Engineer: The target is a DUF5082 domain-containing protein from Butyrivibrio.

Target sequence: MSRRGDIEREIRHNCEKIDDYRSEISDLQEKAEIIKEKERRIRKEVYEPTRSYDITHGDVFRGRLEREVEEYRAEICRRTAMGLGETGKLLSDIQSIIDRIYELIEELEHRNSELEAELCSLEDDY

Starting nanobody: DVQLQESGGGLVQAGGSLRLSCAASGSISSFYFKGWWRQAPGKEREFVARINKKGSIYLADSVKGRFTISIDSAENTLALQMNRLKPEDTAVYYCFAPGIFNYWGQGTQVTVSS

This is the structural model for those sequences.
């Protein structure tokens, strides 16, 4: 009912929203760590070995079977590179979401600063 | 995969100045927030200053008017200019860049003698 009570309620509500937003950031960061570790493993254990594998062992002979295996190796490498690229886009999207959540937190912190100043003004008047 | 390294700490007389630098191995400007925290012996780590991607600066009340934060994009560094230092500013100062991952520097000691 009082202006003081209304201000205090809004400050508390904004603090609760800030805490929720910080939890959301933490959750997104945990998921990003998992995604990044999986990306690292795929790159190191699949992409790099497949890209660098030399199935020809030189230039002495290149039969049809050898060519078919090289075509499979090249296709695996291409598809793995696409998947790593999609993972990179996902991490970039998560970064964008976290940036926007930080903006919302800043707006709430600024609003609470204004409310705290108003609250102090009311105390001085009495 | 960003690594942060602080430098510029040391011993200074009260009333003196120090400039801390934080070098980053990746692009420091890509983080939405970058800033400085400090931890005095026996106390919890506390916020000092931050700058956001839009250039807005936020300082702890205890350092307003004395500390300035800035970014040098060409050198890829974050700086903290500390003026009119007081003994209570004595702490380990950490560079911090939150984002999709939280990156902390190793810290640099600032000691202000009375």
């Amino acid at each position: 009912m009082s202006r003081r009570g209304d201000i205090e309620r809004e400050i508390r509500h904004n603090c609760e929203k800030i805490d929720d937003y910080r939890s959301e950031i933490s959750d997104l960061q945990e998921k990003a760590e998992i995604i990044k570790e999986k990306e690292r493993r795929i790159r190191k254990e699949v992409y790099e070995p497949t890209r660098s594998y030399d199935i020809t062992h030189g230039d002495v002979f290149r039969g049809r079977l050898e060519r078919e295996v090289e075509e499979y190796r090249a296709e695996i490498c291409r598809r793995t590179a696409m998947g790593l690229g999609e993972t990179g886009k996902l991490l970039s999207d998560i970064q964008s979401i976290i940036d926007r959540i930080y903006e919302l937190i800043e707006e709430l912190e600024h609003r609470n600063s204004e409310l705290e100043a108003e609250l102090c003004s009311l105390e001085d008047d009495y | 995969d960003v690594q942060l390294q602080e430098s510029g700490g040391g011993l200074v007389q009260a009333g003196g100045s120090l400039r801390l630098s934080c070098a980053a191995s990746g692009s420091i400007s890509s983080f939405y927030f970058k800033g400085w925290w400090r931890q005095a012996p026996g106390k919890e780590r506390e916020f000092v200053a931050r700058i956001n991607k839009k250039g807005s600066i936020y300082l702890a009340d205890s350092v307003k008017g004395r500390f300035t934060i800035s970014i040098d994009s060409a050198e890829n560094t974050l700086a903290l200019q500390m003026n009119r230092l007081k003994p209570e500013d004595t702490a380990v100062y950490y560079c911090f860049a939150p984002g999709i991952f939280n990156y902390w520097g190793q810290g640099t000691q600032v000691t202000v003698s009375s």

Analyst: Every structure and outcome here is a computed prediction, not a laboratory measurement.

Engineer: The first trial is Y32F in CDR1, numbering each chain sequentially. The tyrosine rests against target D99, Y102 and E103 and hydrogen-bonds to E106. Does the edit compromise recognition?

Analyst: No, predicted recognition is about the same. Phenylalanine keeps the contacts with target Y102 and E103, which suggests the hydroxyl is dispensable here. The starting design remains the template, the running best on which edits are made.

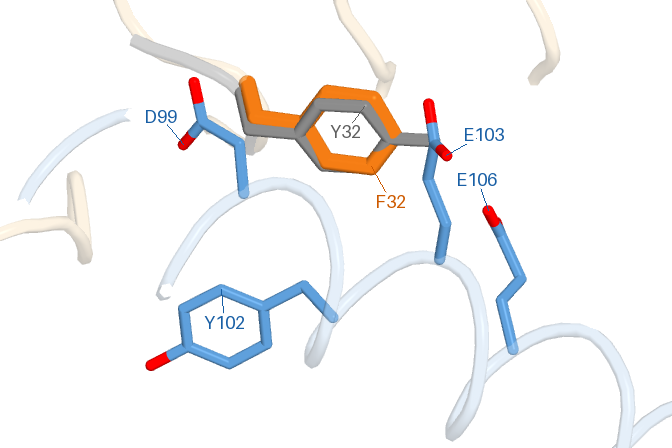
Y32F beside target D99, Y102, E103 and E106, with the old side chain gray, the new one orange and target residues blue. Each close-up shows one of several predicted models, with close polar atoms joined by dashes; the text counts only contacts that most of the models share.

Engineer: Binder N102, in CDR3, hydrogen-bonds to target Q29. Does binding survive N102Y intact?

Analyst: No, predicted binding weakens sharply, so asparagine stays. The variant has no reliable placement on the target. A bulky ring may not fit where the small amide does.

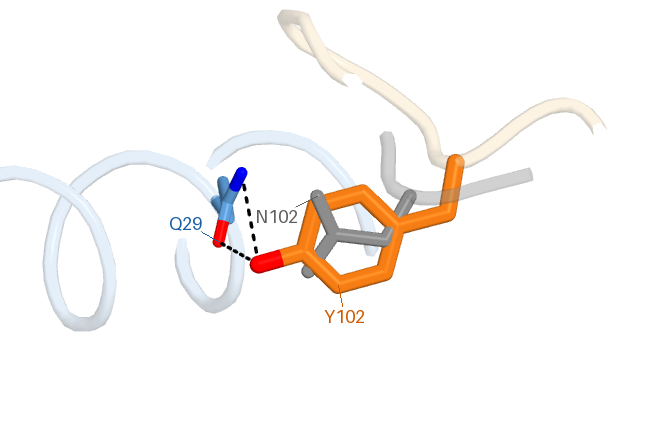
The binder's N102Y edit with target Q29.

Engineer: R50 in CDR2 forms a salt bridge with target E109. I only have budget for variants that improve binding. Does R50Y qualify?

Analyst: It doesn't; predicted binding is flat, and the template stands. Tyrosine only grazes target E106 and E109. Elsewhere, binder D1 gains a salt bridge with target K36, and binder I100 loses its backbone hydrogen bond to target Q95. The original bridge may be minor, or these changes may cancel.

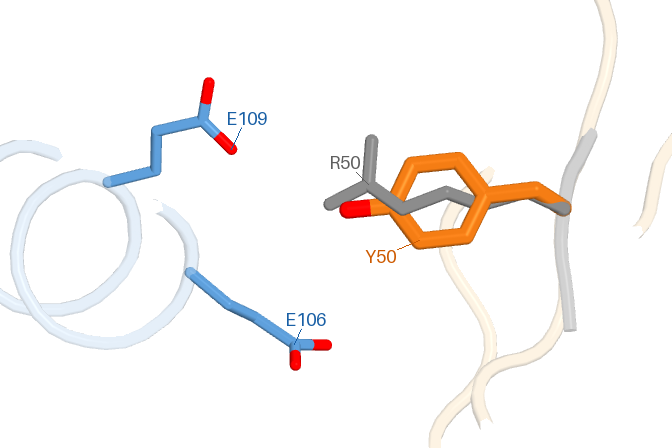
R50Y with target E106 and E109.

Engineer: I100 in CDR3 nestles against target A32, L91, I94, Q95 and I98, with that backbone bond to Q95. How does I100K compare with the template in affinity?

Analyst: It is predicted to fall far short and is dropped. No dependable pose emerges, but this target patch is largely hydrophobic, and burying a charge there is probably costly.

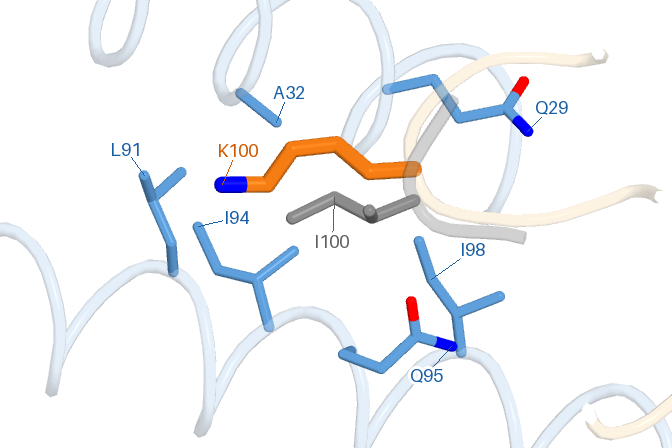
I100K laid onto the earlier design's pose, with target Q29, A32, L91, I94, Q95 and I98.

Engineer: K54Y/I100L puts leucine on that patch and replaces a CDR2 lysine that forms a salt bridge with target E103. Tell me plainly whether it helps or harms binding.

Analyst: It helps, by prediction, and both edits enter the template. Tyrosine merely brushes target E103. Leucine keeps the backbone bond and packs against target A32, L91, I94 and Q95, though no longer I98. Its hydrophobic side chain plausibly suits the patch, but the contacts don't explain the gain, and neither edit can take sole credit.

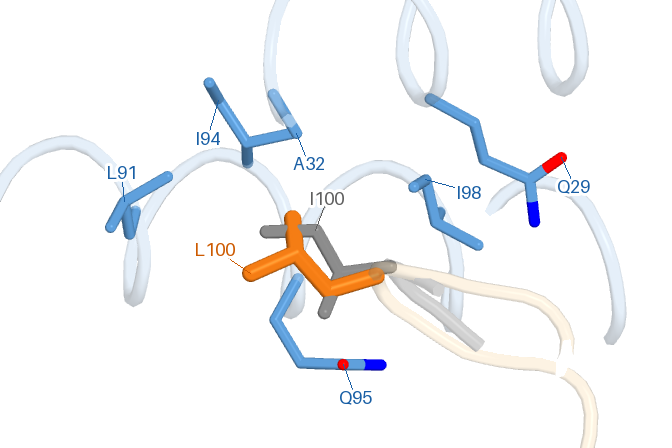
I100L with target Q29, A32, L91, I94, Q95 and I98.

Engineer: P98 in CDR3 lies against target Y102. Is P98S harmful or helpful?

Analyst: Helpful, apparently, with a large predicted gain, so it joins the template. Serine hardly reaches target Y102, and binder L100 loses its backbone bond to target Q95. However, binder S30 gains a backbone bond to that glutamine, binder K53 forms a salt bridge with target D99, and binder Y54 settles against target E103. Removing the rigid proline may let CDR1 and CDR2 seat better.

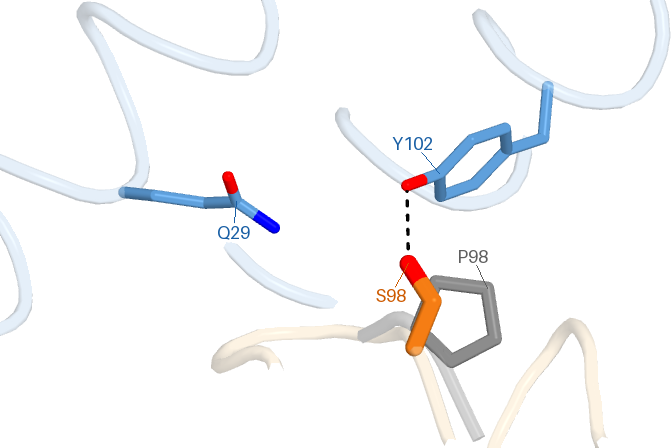
P98S with target Q29 and Y102.

Engineer: Binder Y54 now packs against and hydrogen-bonds to target E103, while binder S98 skims target Y102. Does reverting both, Y54K/S98P, compromise recognition?

Analyst: Yes, predicted recognition is badly compromised, and the template holds. The lysine's salt bridge, the proline's packing and binder L100's backbone bond all return. But binder S30 loses its bond to target Q95, and binder Y32 its packing against target E106. Given the previous trial, proline is the likelier cause.

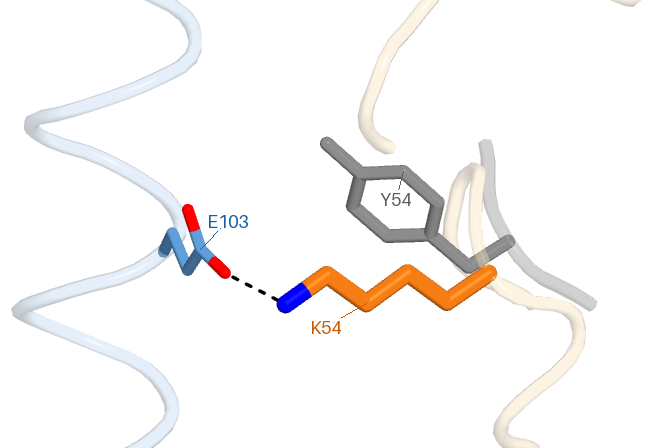
Y54K with target E103.

Engineer: S30 in CDR1 bonds to target Q95 through its backbone. Does binding survive S30W intact?

Analyst: Yes, intact in the prediction, though no better, so serine stays. Tryptophan makes the same bond, presumably because a backbone contact asks little of the side chain.

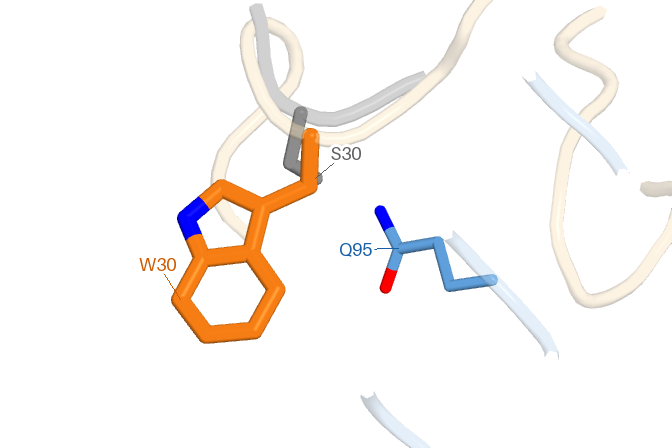
S30W with target Q95.

Engineer: F33 in CDR1 leans on target Y102 and E106, and binder S98 lightly touches that same tyrosine. Does F33T/S98N qualify for my budget?

Analyst: It doesn't; computed binding is flat, and neither edit is kept. Threonine still packs against target Y102, while asparagine just grazes it. Binder Y58 picks up packing against target E106, perhaps making up for the missing ring.

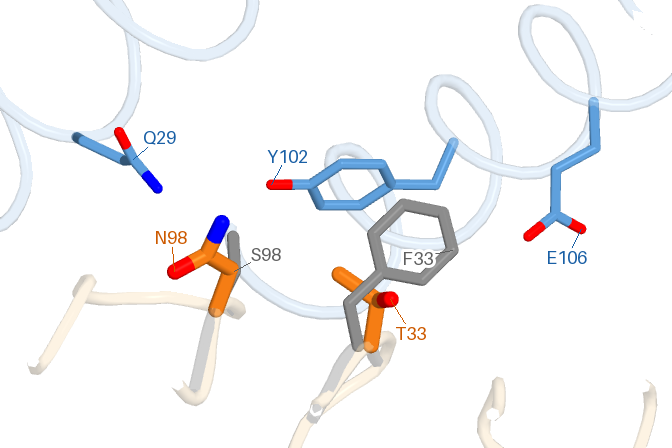
F33T/S98N with target Q29, Y102 and E106.

Engineer: Y54I removes the binder ring that packs against and hydrogen-bonds to target E103. How does its affinity compare with the template's?

Analyst: The predictions match closely, so tyrosine stays. Isoleucine makes no consistent contact with the target, suggesting that this position contributes little in the current template.

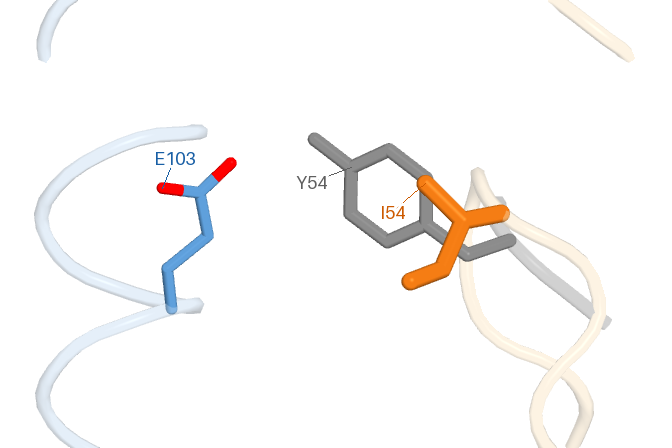
Y54I with target E103.

Engineer: Y54K alone replaces the same tyrosine beside target E103, leaving binder S98 in place. Plainly, does it help or harm?

Analyst: Neither, really, as modelled, and the template is unchanged. Lysine packs against target E103 and forms a salt bridge with it. Since this edit is tolerated alone, the large loss with Y54K/S98P points to the proline.

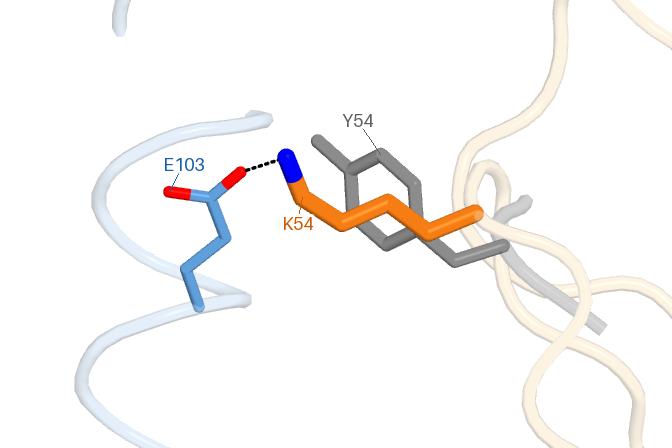
Y54K with target E103.

Engineer: Binder Y32 now lies across target D99, Y102, E103 and E106, hydrogen-bonding to the last. Y32K/Y54N replaces both it and the CDR2 tyrosine on target E103. Harmful or helpful?

Analyst: Harmful, apparently; predicted binding drops steeply, and both edits are discarded. Lysine forms a salt bridge with target E103 but leaves E106, which asparagine scarcely reaches. Binder S30, F33 and K53 lose their respective contacts with target Q95, E106 and D99, while binder S98 and L100 gain contacts. Position 54 tolerates other changes, so losing the ring at 32 is the likelier problem, even with a charge that complements this acidic surface.

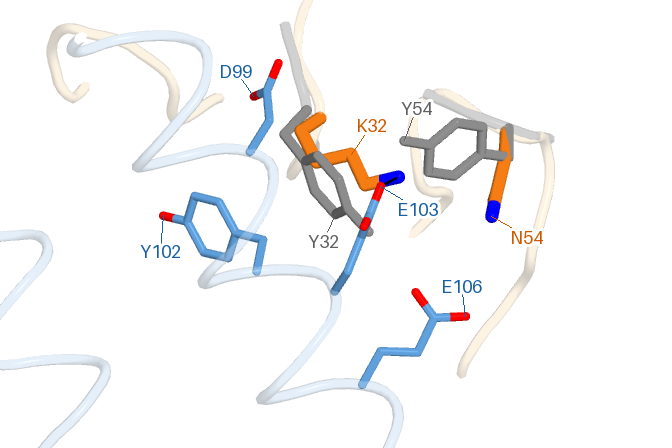
Y32K/Y54N with target D99, Y102, E103 and E106.

Engineer: S98V/L100Y changes two CDR3 residues, the serine skimming target Y102 and the leucine against target A32, L91, I94 and Q95. Does it compromise recognition?

Analyst: Yes, severely in the prediction, so neither edit carries forward. There is no trustworthy pose to interpret. Tyrosine may be too large or polar for the patch, or branched valine may constrain the loop.

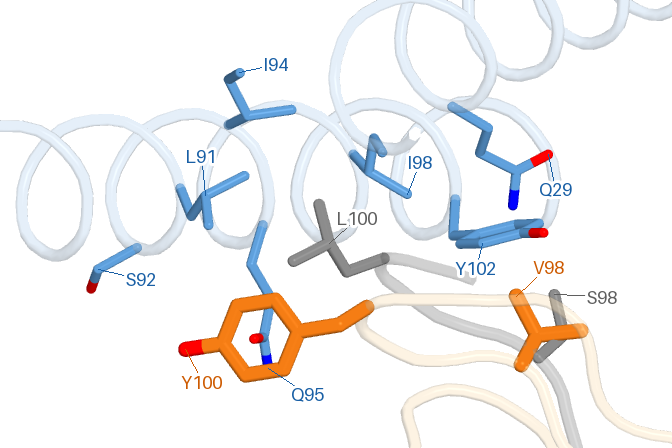
S98V/L100Y laid onto the earlier design's pose, with target Q29, L91, S92, I94, Q95, I98 and Y102.

Engineer: Binder F33 contacts target Y102 and E106, and binder N102 hydrogen-bonds to target Q29. Does binding survive F33Y/N102S intact?

Analyst: No, it is predicted to weaken, and the template stands. Tyrosine keeps the packing and adds a hydrogen bond to target E106, while serine still bonds to target Q29. These contacts don't account for the loss or show which edit causes it.

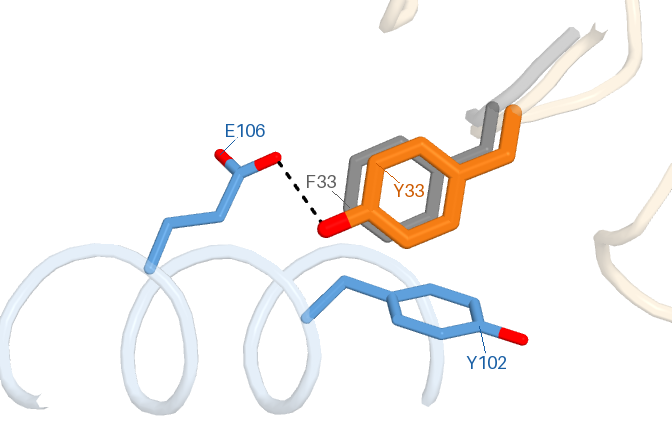
F33Y with target Y102 and E106.

Engineer: Binder R50 pairs with target E109 but also sits near the like charge of target R22. Does R50H earn a place in my budget?

Analyst: It doesn't; expected binding is flat, so arginine stays. Histidine has no lasting contact with the target. Losing an attraction and a repulsion together may balance out, or, as R50Y also suggests, the position may matter little.

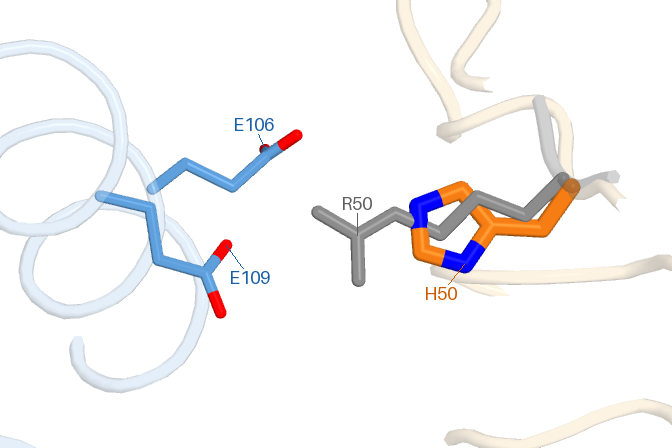
R50H with target E106 and E109.

Engineer: S98T/L100F again replaces the binder's serine near target Y102 and its leucine on the hydrophobic patch. How does its affinity compare with the template's?

Analyst: It falls far short in the prediction and is set aside. Threonine hydrogen-bonds to target Y102, and phenylalanine touches the same residues as leucine, but neighbouring binder F101 loses its packing against target A32. The larger ring may crowd its neighbour, or threonine's branching may reshape the loop; the pair doesn't separate these possibilities.

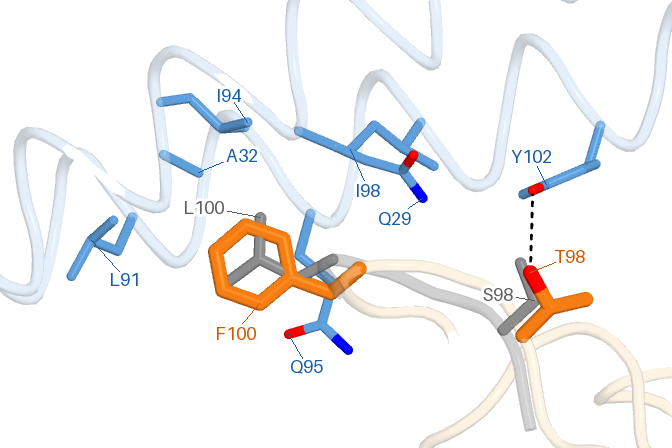
S98T/L100F with target Q29, A32, L91, I94, Q95, I98 and Y102.

Engineer: Y32L alone replaces the CDR1 ring spanning target D99, Y102, E103 and E106. Tell me plainly whether it helps or harms.

Analyst: It harms predicted binding greatly, so tyrosine stays. Leucine keeps those contacts except with target E106. As with Y32K/Y54N, binder S30, F33 and K53 lose contacts while binder S98 engages target Q29 and Y102. Since phenylalanine is tolerated in the starting design, I infer that a flat aromatic ring here helps position the surrounding loops.

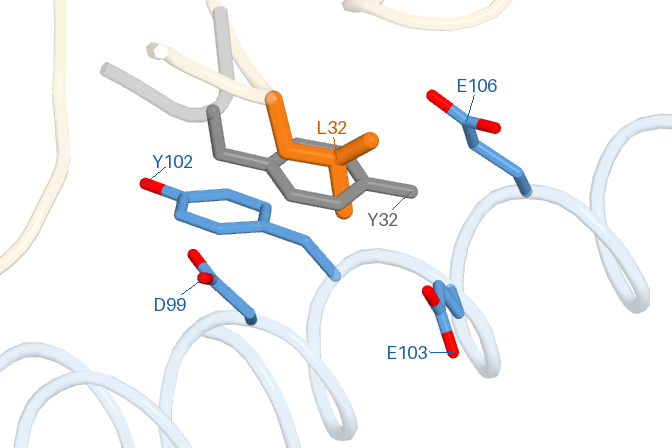
Y32L with target D99, Y102, E103 and E106.

Engineer: Y54R/G99E replaces the binder tyrosine on target E103 and a CDR3 glycine whose backbone bonds to target Q29. Is it harmful or helpful?

Analyst: Harmful, apparently, with a large predicted loss, and it is not kept. The binder cannot be placed with confidence. Because position 54 accepts lysine, I suspect G99E: the loop may need glycine's small size and flexibility, and the acidic target may repel glutamate.

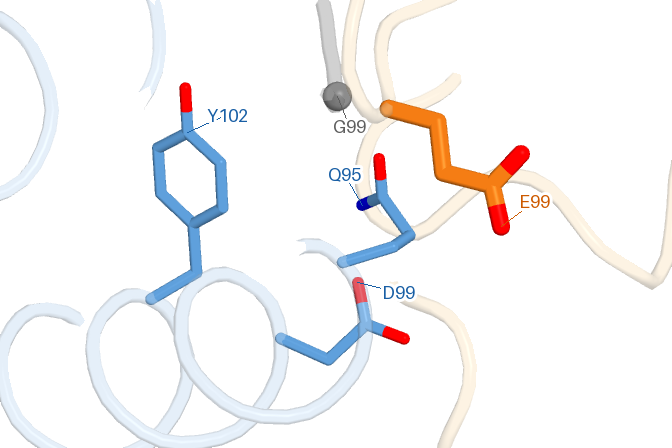
G99E with target Q95, D99 and Y102.

Engineer: Which design is best overall?

Analyst: The one carrying K54Y/P98S/I100L. It is predicted to bind far better than the start, with moderate confidence in its interface.

Final sequence: DVQLQESGGGLVQAGGSLRLSCAASGSISSFYFKGWWRQAPGKEREFVARINKYGSIYLADSVKGRFTISIDSAENTLALQMNRLKPEDTAVYYCFASGLFNYWGQGTQVTVSS

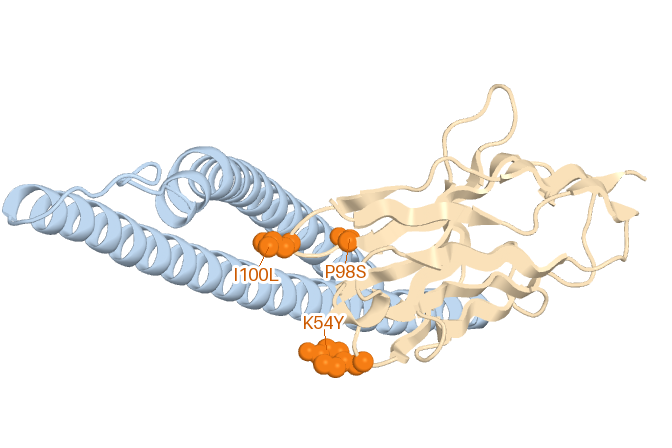
The final complex, with the target pale blue, the binder pale orange and the K54Y/P98S/I100L side chains as orange spheres.

Engineer: What does this target want from a binder?

Analyst: The predictions favor two anchors on its helices. One is an aromatic ring at binder position 32, lying across target D99, Y102, E103 and E106. The other is an aliphatic side chain such as leucine at binder 100, against target A32, L91, I94 and Q95.

They also favor serine over proline at binder 98, apparently for the loop's shape, and keeping binder G99 and N102 by target Q29. Binder N52, K53 and F101 contribute contacts but are never varied. Binder 30, 50 and 54 are permissive, and F33T/S98N is tolerated.

They disfavor lysine at binder 100, leucine at 32 and tyrosine at 102. Aromatics at 100, valine or threonine at 98, lysine at 32, glutamate at 99 and F33Y/N102S also look risky, though that evidence comes only from paired edits. An added hydrogen bond or salt bridge does not by itself mean better predicted binding.